User: The target is Cas2, a CRISPR-associated endoribonuclease from Spirochaetota.
Target sequence: MFISVVYDVVSTDSKKKISDVLKQFGLKKIMDTLYESYDFPVGKLGNLKKDISNELDMDDKLRIYQYPLESKFKVSYIEEKKWKRLSVEI
Starting binder, 70 residues: DKLEEFIEESFEKLEEKIKGKKANEILKLFAEFISGVLIYAASYGKLFSKEEDKYFLEAAKLVKEALKKQ

Predicted structure:
């Protein structure tokens, strides 16, 4: 599945930790706050979200854009360390 | 606002480019639209804007309609 991960993270330490998590999951750096994967394994998305939430602070924001490969466009986003979802049928 | 103008222009290009394309190409063009907007917004420090969300949802609707006409 194609995903994009974008984030707005305050501390330099959190920025490094998030970058390391995204690289560990095989996402490619497009720029400082944007990582992408064209072939992300669907079964690993839950683990990715868990590892992200462990490294973020309460003020940090992050979004995962999931491509509508199979009829849905999904956005997962984290606010105050709680995951939320928006999904649109295509 | 330069971000909104960029997004609007990118959306108009998407509308034009998907005409007469097959489903896999339409989905690829949608991908390129999202990625291009994210790159632009990130470079200006304006991620998570209402304009992004609005046009991402409108693009999803546009792609959905184009796929139905296959």
């Amino acid at each position: 599945m194609f995903i994009s991960v974008v984030y707005d993270v305050v501390s330099t330490d959190s920025k490094k930790k998030i970058s390391d998590v995204l690289k560990q999951f095989g996402l490619k750096k497009i720029m400082d706050t944007l990582y992408e994967s064209y072939d992300f394994p669907v079964g690993k998305l839950g683990n990715l979200k868990k590892d992200i939430s462990n490294e973020l602070d309460m003020d940090d924001k992050l979004r995962i854009y999931q491509y509508p490969l199979e009829s849905k466009f999904k956005v997962s986003y984290i606010e105050e360390k709680k995951w939320k979802r928006l999904s649109v049928e295509i | 606002d330069k971000l909104e103008e960029f997004i609007e222009e990118s959306f108009e290009k998407l509308e034009e480019k998907i005409k007469g394309k097959k489903a896999n190409e339409i989905l690829k063009l949608f991908a390129e639209f999202i990625s291009g907007v994210l790159i632009y917004a990130a470079s200006y420090g304006k991620l998570f804007s209402k304009e992004e969300d609005k046009y991402f949802l409108e693009a999803a609707k546009l792609v959905k309609e184009a796929l139905k006409k296959q």
The structures and the effects of every change here come from computation on modelled interfaces; nobody has measured them at the bench. Take L27D+L47V first, with L27 on the binder's helix 2 and L47 in the loop between helices 2 and 3. What happens?

Reply: This mutant is predicted to bind far better than the start, so it becomes the current lead. The starting binder has no trustworthy placement on the target, so there are no old contacts to compare. In the mutant, D27 hydrogen-bonds to the target's Y67 and rests against it, while V47 sits against the target's V6, Y7 and D8. A polar side chain probably suits the tyrosine's hydroxyl better than leucine does, but the two substitutions arrive together and can't be ranked.

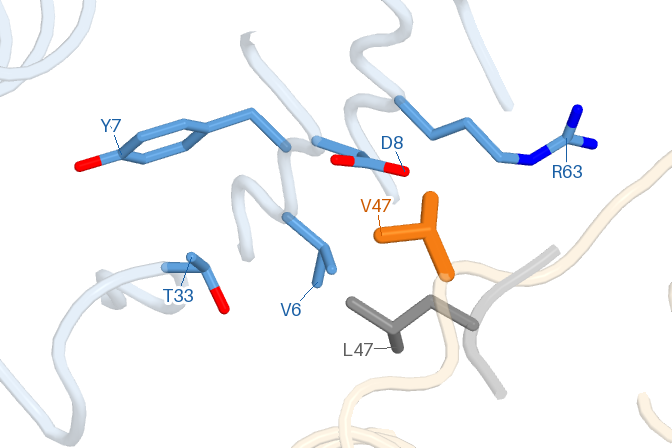
L47V in close-up, with the old side chain gray, the new one orange and the target's V6, Y7, D8, T33 and R63 in blue. The close-ups each come from a single predicted structure, whose polar contacts are dashed; the description keeps to bonds found in a majority of the models.

User: On that lead, what does E32F+F48Q do? E32 is on helix 2 and F48 is in the loop, next to V47.

Reply: It is expected to hurt badly, and the lead stays. Before the change, E32 lies against the target's Y38, and F48 uses its backbone to hydrogen-bond to the target's R63. Afterwards the model finds no dependable placement, so no new contacts can be read. Glutamine has a backbone too, so that hydrogen bond alone doesn't explain the loss. Which substitution does the harm is unknown.

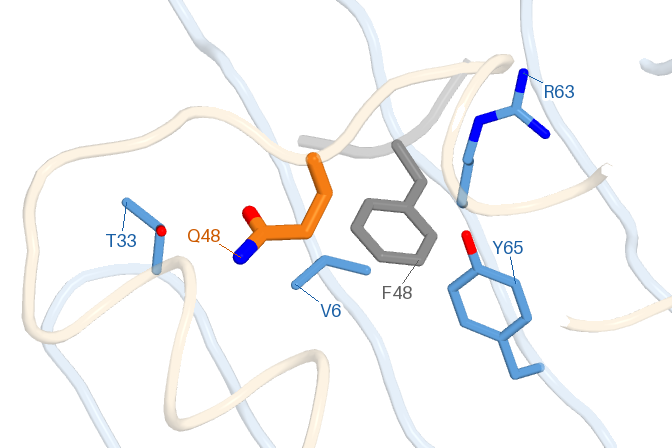
F48Q in close-up, near the target's V6, T33, R63 and Y65.

User: Try position 48 again, with proline: D27A+F48P.

Reply: This is a poorer predicted binder than the lead, though the drop is not among the large ones. P48 keeps the backbone hydrogen bond to the target's R63. A27, in contrast, has no lasting contact, so the hydrogen bond to the target's Y67 is gone. Nearby helix 2 residues shift as well: F30 moves from Y67 to P68, and I34 leaves F2 for Y67. Alanine has no polar group to offer the tyrosine, which may be part of the cost, but F48P could contribute too. The lead is unchanged.

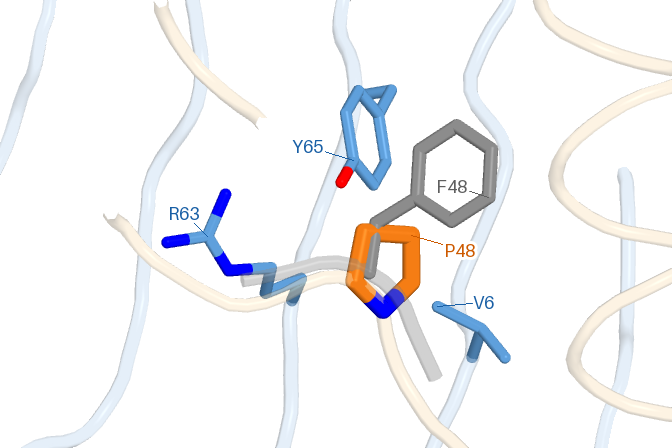
F48P in close-up, near the target's V6, R63 and Y65.

User: And D27V+V47F, which puts a small apolar residue at 27 and a large aromatic one at 47?

Reply: The model makes this mutant much less likely to bind, and it is not kept. The lead's D27 bonds to the target's Y67, and its V47 touches V6, Y7 and D8. With both replaced, no confident arrangement remains to show where V27 or F47 would go. Phenylalanine is much bulkier than valine and may not fit at 47, but losing the aspartate is an equally open explanation.

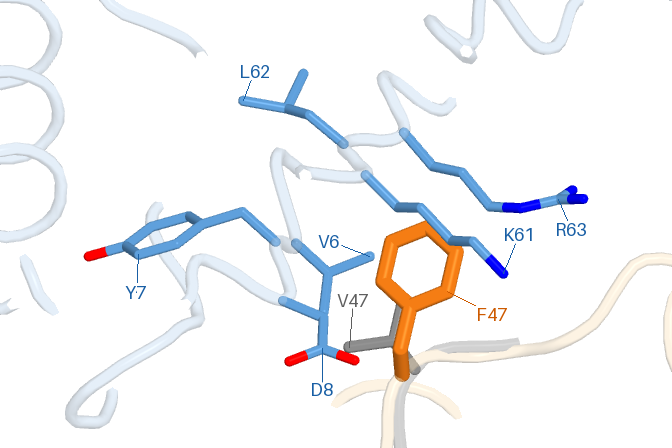
V47F in close-up, near the target's V6, Y7, D8, K61, L62 and R63.

User: What about I18L+N24E, on helix 1 and early in helix 2?

Reply: Predicted binding is essentially unchanged, and the lead stays as it is. Neither I18 nor N24 has a lasting contact with the target, and neither do L18 and E24. Substitutions away from the interface would be expected to matter little to binding, and that fits here.

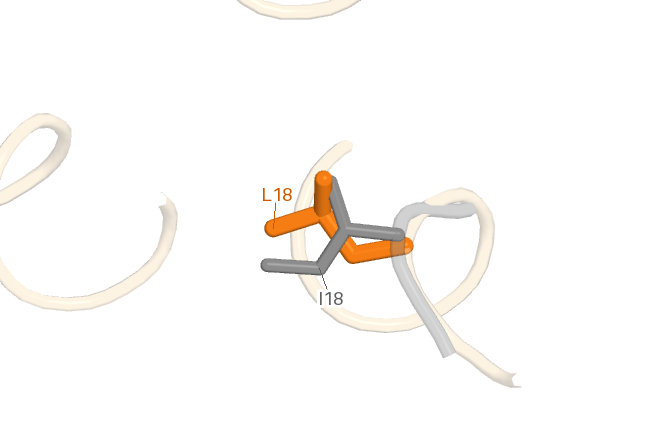
I18L in close-up, with no target residue close enough to be drawn.

User: Now D27L+S43F. That returns position 27 to the starting leucine and puts an aromatic ring near the end of helix 2.

Reply: A large predicted loss, so the lead holds. L27 gives up the target's Y67 and lies against P68 instead. S43 only grazes the target's M31, whereas F43 makes a fuller contact with it. F30 and I34 shift in the same way as in the D27A mutant. The added contact at M31 evidently doesn't make up for the rest. Leucine can't hydrogen-bond through its side chain, a likely part of the problem, though S43F may share the blame.

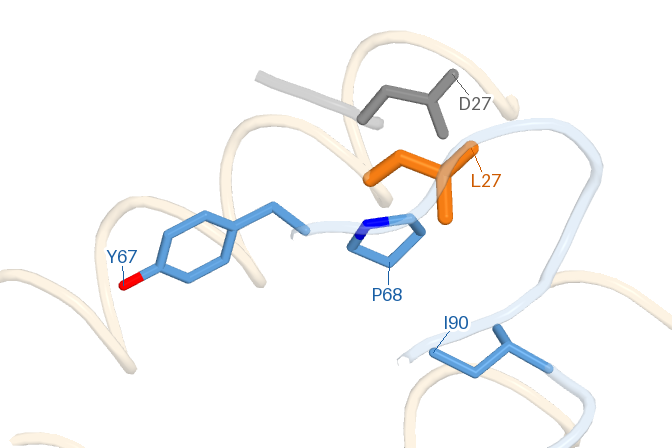
D27L in close-up, near the target's Y67, P68 and I90.

User: Next is A31I+S49N, the first on helix 2 and the second in the loop.

Reply: This mutant is predicted to bind better and becomes the current lead. A31 touches the target's F2 and Y38; I31 keeps both and adds Y67. Position 49 hardly changes, with serine and asparagine alike only brushing R63. The larger apolar side chain at 31 probably helps by covering more of the target's aromatic surface, although S49N hasn't been tested apart from it.

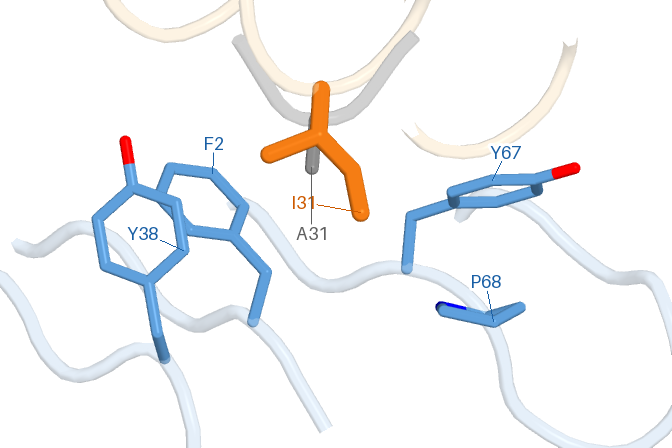
A31I in close-up, near the target's F2, Y38, Y67 and P68.

User: With I31 and N49 in place, how does D53Y+K64I do? Both positions are on helix 3.

Reply: It is a far poorer predicted binder, and the lead stands. In the lead, D53 forms a salt bridge with the target's R63 and also touches L86, while K64 lies against I90. The mutant has no reliable pose, so its own contacts are unknown. Tyrosine carries no negative charge to pair with R63, which could well matter, but K64I changes at the same time.

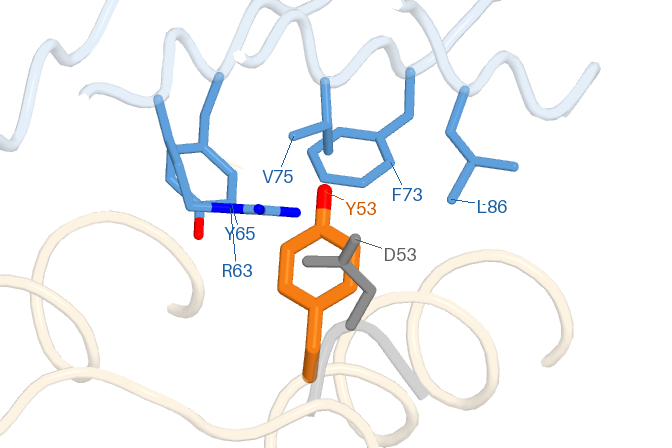
D53Y laid onto the earlier design's pose, near the target's R63, Y65, F73, V75 and L86.

User: Does V47Y+F56I do any better? F56 is on helix 3.

Reply: No, the model expects it to hurt a great deal, and it is dropped. Y47 keeps V47's contacts with the target's V6, Y7, D8 and R63, adds K61 and L62, and gains a hydrogen bond to R63. I56 still touches Y65 and F73, as F56 does. Elsewhere, S35 loses F2 and L57 trades L86 for F73. More contacts at 47 therefore come with a worse prediction. The loss of F56's aromatic ring may count, but the contacts don't settle it.

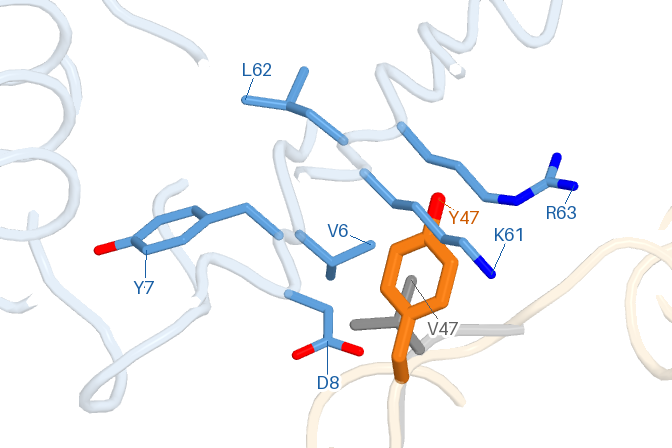
V47Y in close-up, near the target's V6, Y7, D8, K61, L62 and R63.

User: Then a gentler pair, S35T+V47I?

Reply: Still a predicted loss, a plain one rather than a severe one, so the lead remains. T35 keeps S35's hydrogen bond to the target's E36 but no longer touches F2. I47 keeps all of V47's contacts and adds K61. Around them, L38 trades V6 for L34, and A42 loses L34. Even one extra carbon on each side chain may disturb a close fit, though which one matters more is unclear.

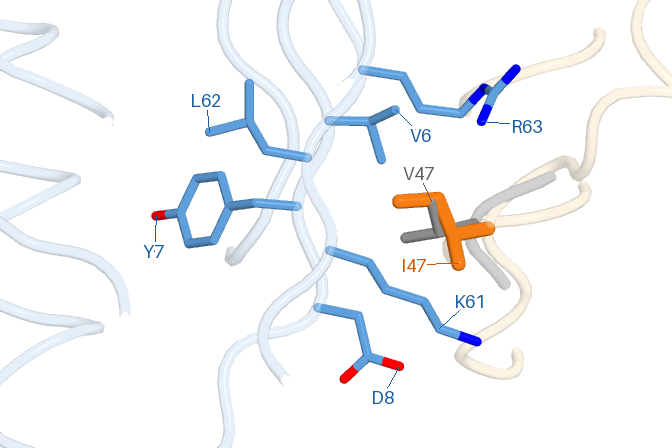
V47I in close-up, near the target's V6, Y7, D8, K61, L62 and R63.

User: What if position 35 gets a full aromatic ring, in D27V+S35Y?

Reply: The mutant is predicted to bind far worse and isn't adopted. Y35 keeps the hydrogen bond to the target's E36 and the contact with F2, and it packs on E36 too. V27 loses Y67 altogether and touches I90. I31 also leaves Y38 for P68, and I34 leaves F2 for Y67. Since Y35 keeps its local contacts, the missing polar group at 27 is a reasonable suspect, but tyrosine's bulk isn't cleared.

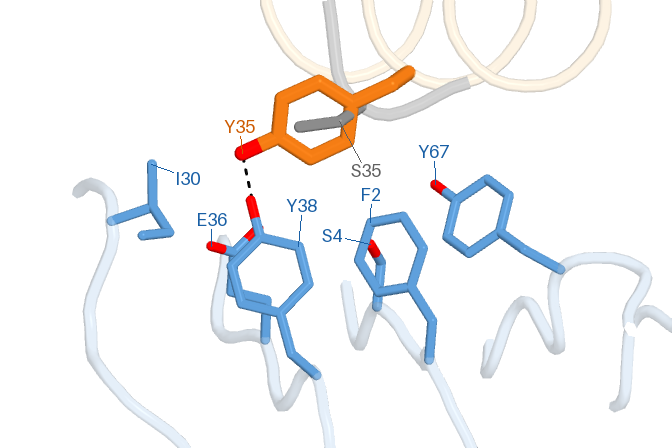
S35Y in close-up, near the target's F2, S4, I30, E36, Y38 and Y67.

User: How about V47T+F56Y? Each new side chain is close in size to the old one but carries a hydroxyl.

Reply: Another large predicted loss, with the lead unchanged. T47 holds on only to the target's D8, giving up V6, Y7 and R63. Y56 keeps both of F56's contacts, Y65 and F73. Threonine is more polar than valine, so it may be less at home beside V6. The contacts show no fault in Y56, but they can't rule one out.

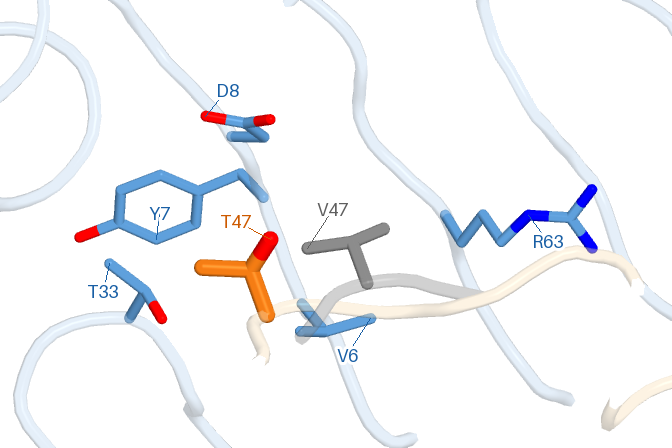
V47T in close-up, near the target's V6, Y7, D8, T33 and R63.

User: F56Y comes up again in F48D+F56Y, now with an acid at 48 near R63. Does the charge pay off?

Reply: Not by the model, which rates this mutant far less likely to bind than the lead. D48 does form a salt bridge with the target's R63 and touches K61, but F48's backbone hydrogen bond to R63 is no longer seen. Y56 again keeps Y65 and F73. Meanwhile S35 loses F2, L38 loses V6 and V47 loses R63. Opposite charges do attract, yet here that gain seems outweighed by losses nearby.

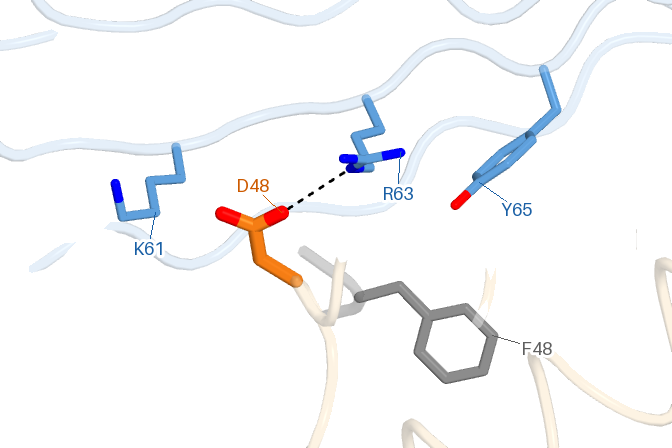
F48D in close-up, near the target's K61, R63 and Y65.

User: Next, F56V+L57W, two neighbors on helix 3.

Reply: It is expected to hurt badly, so the lead carries on. V56 keeps the target's F73 but loses Y65. W57 keeps L57's contacts with L86 and V88 and adds F73. On helix 2, S35 loses F2. Valine is smaller than phenylalanine and not aromatic, which may leave Y65 uncovered. Whether tryptophan is also too large can't be told from this pair.

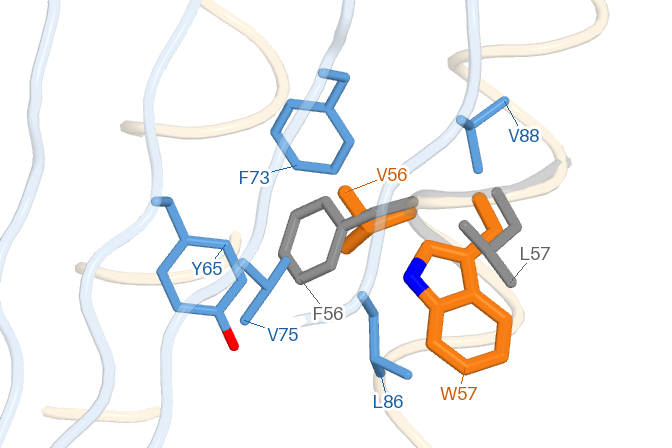
F56V and L57W in close-up, near the target's Y65, F73, V75, L86 and V88.

User: And S35F+A42R, both on helix 2?

Reply: A far poorer predicted binder, and not kept. S35 touches the target's F2 and hydrogen-bonds to E36, while A42 lies against M31 and L34. The mutant has no pose firm enough to read. Phenylalanine can't replace serine's side-chain hydrogen bond, and arginine brings bulk and charge to an apolar spot. Either could be responsible.

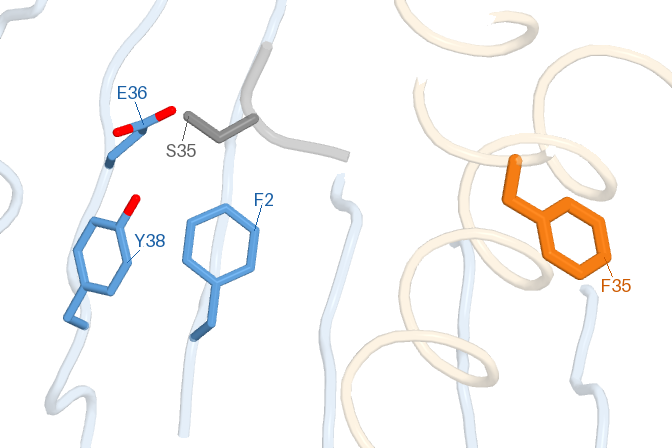
S35F laid onto the earlier design's pose, near the target's F2, E36 and Y38.

User: D53Y returns in L38V+D53Y. What does the model say?

Reply: It predicts much worse binding, and the lead is kept. L38 touches the target's V6 and Y65, and D53 has its salt bridge with R63. Again no dependable pose survives. Both mutants with D53Y fare badly, which fits a need for negative charge opposite R63, but each has a second substitution, so this remains an inference.

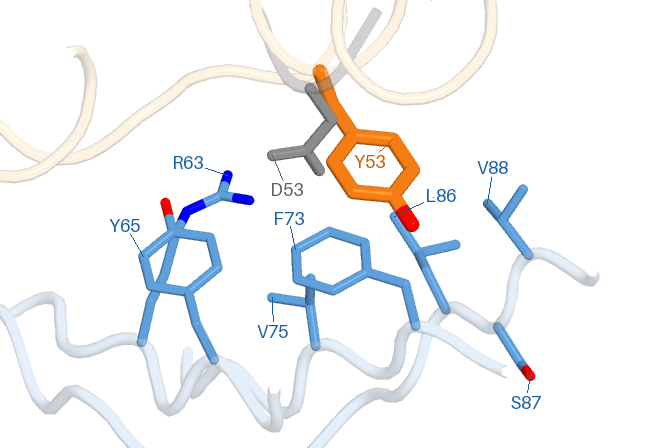
D53Y in close-up, near the target's R63, Y65, F73, V75, L86, S87 and V88.

User: And F30Y+L57F, on helices 2 and 3?

Reply: This one is a predicted gain and replaces the lead. Y30 keeps all of F30's contacts, with the target's Y67, F73 and I90. F57 keeps L86 and V88 and adds F73. D53 also gains a hydrogen bond to Y65. Phenylalanine's aromatic ring probably suits F73, though F30Y may contribute as well.

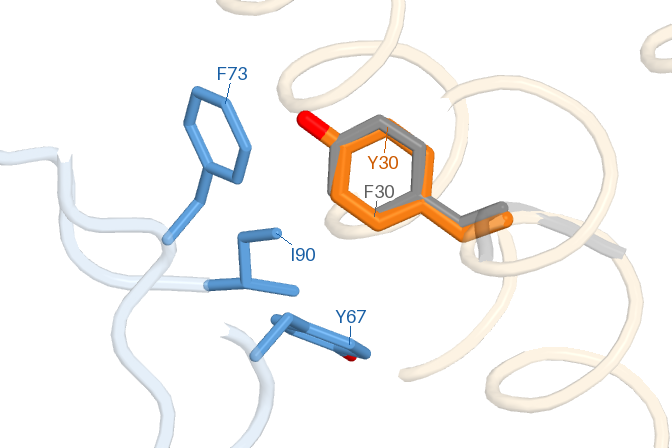
F30Y in close-up, near the target's Y67, F73 and I90.

User: So which design comes out on top overall?

Reply: That last mutant, which is predicted to bind far better than the starting binder. It carries L27D, F30Y, A31I, L47V, S49N and L57F.
Best design: DKLEEFIEESFEKLEEKIKGKKANEIDKLYIEFISGVLIYAASYGKVFNKEEDKYFFEAAKLVKEALKKQ

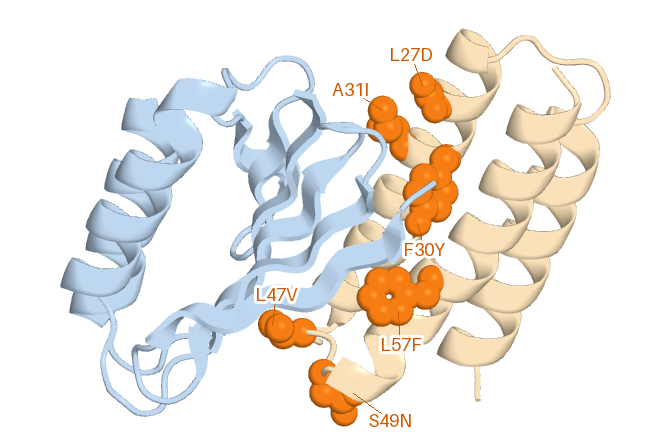
The whole complex, with the target pale blue, the binder pale orange and the side chains that differ from the start as orange spheres.

User: What does this target want from a binder, then?

Reply: The predictions favor two helices and the loop between them, laid over a largely apolar, aromatic surface. On helix 2, keep a polar, acidic D27 for the target's Y67; every mutant that puts alanine, valine or leucine there is predicted to do worse. Apolar I31, I34, L38 and I39 cover the target's strands, with Y30 beside them. Keep S35 small and able to hydrogen-bond to E36, and A42 small and uncharged.

In the loop, valine is the best residue seen at 47: mutants with isoleucine, threonine, phenylalanine or tyrosine all lose, even when contacts increase. Keep F48, whose backbone bonds to R63; glutamine, proline and aspartate all appear in losing mutants.

On helix 3, keep D53's negative charge for R63, phenylalanine at 56, and an apolar aromatic at 57 for F73, L86 and V88. Avoid trading F56 for isoleucine, valine or even tyrosine. All of this keeps one doubt: the substitutions come in pairs, so no single one is proven to be the cause.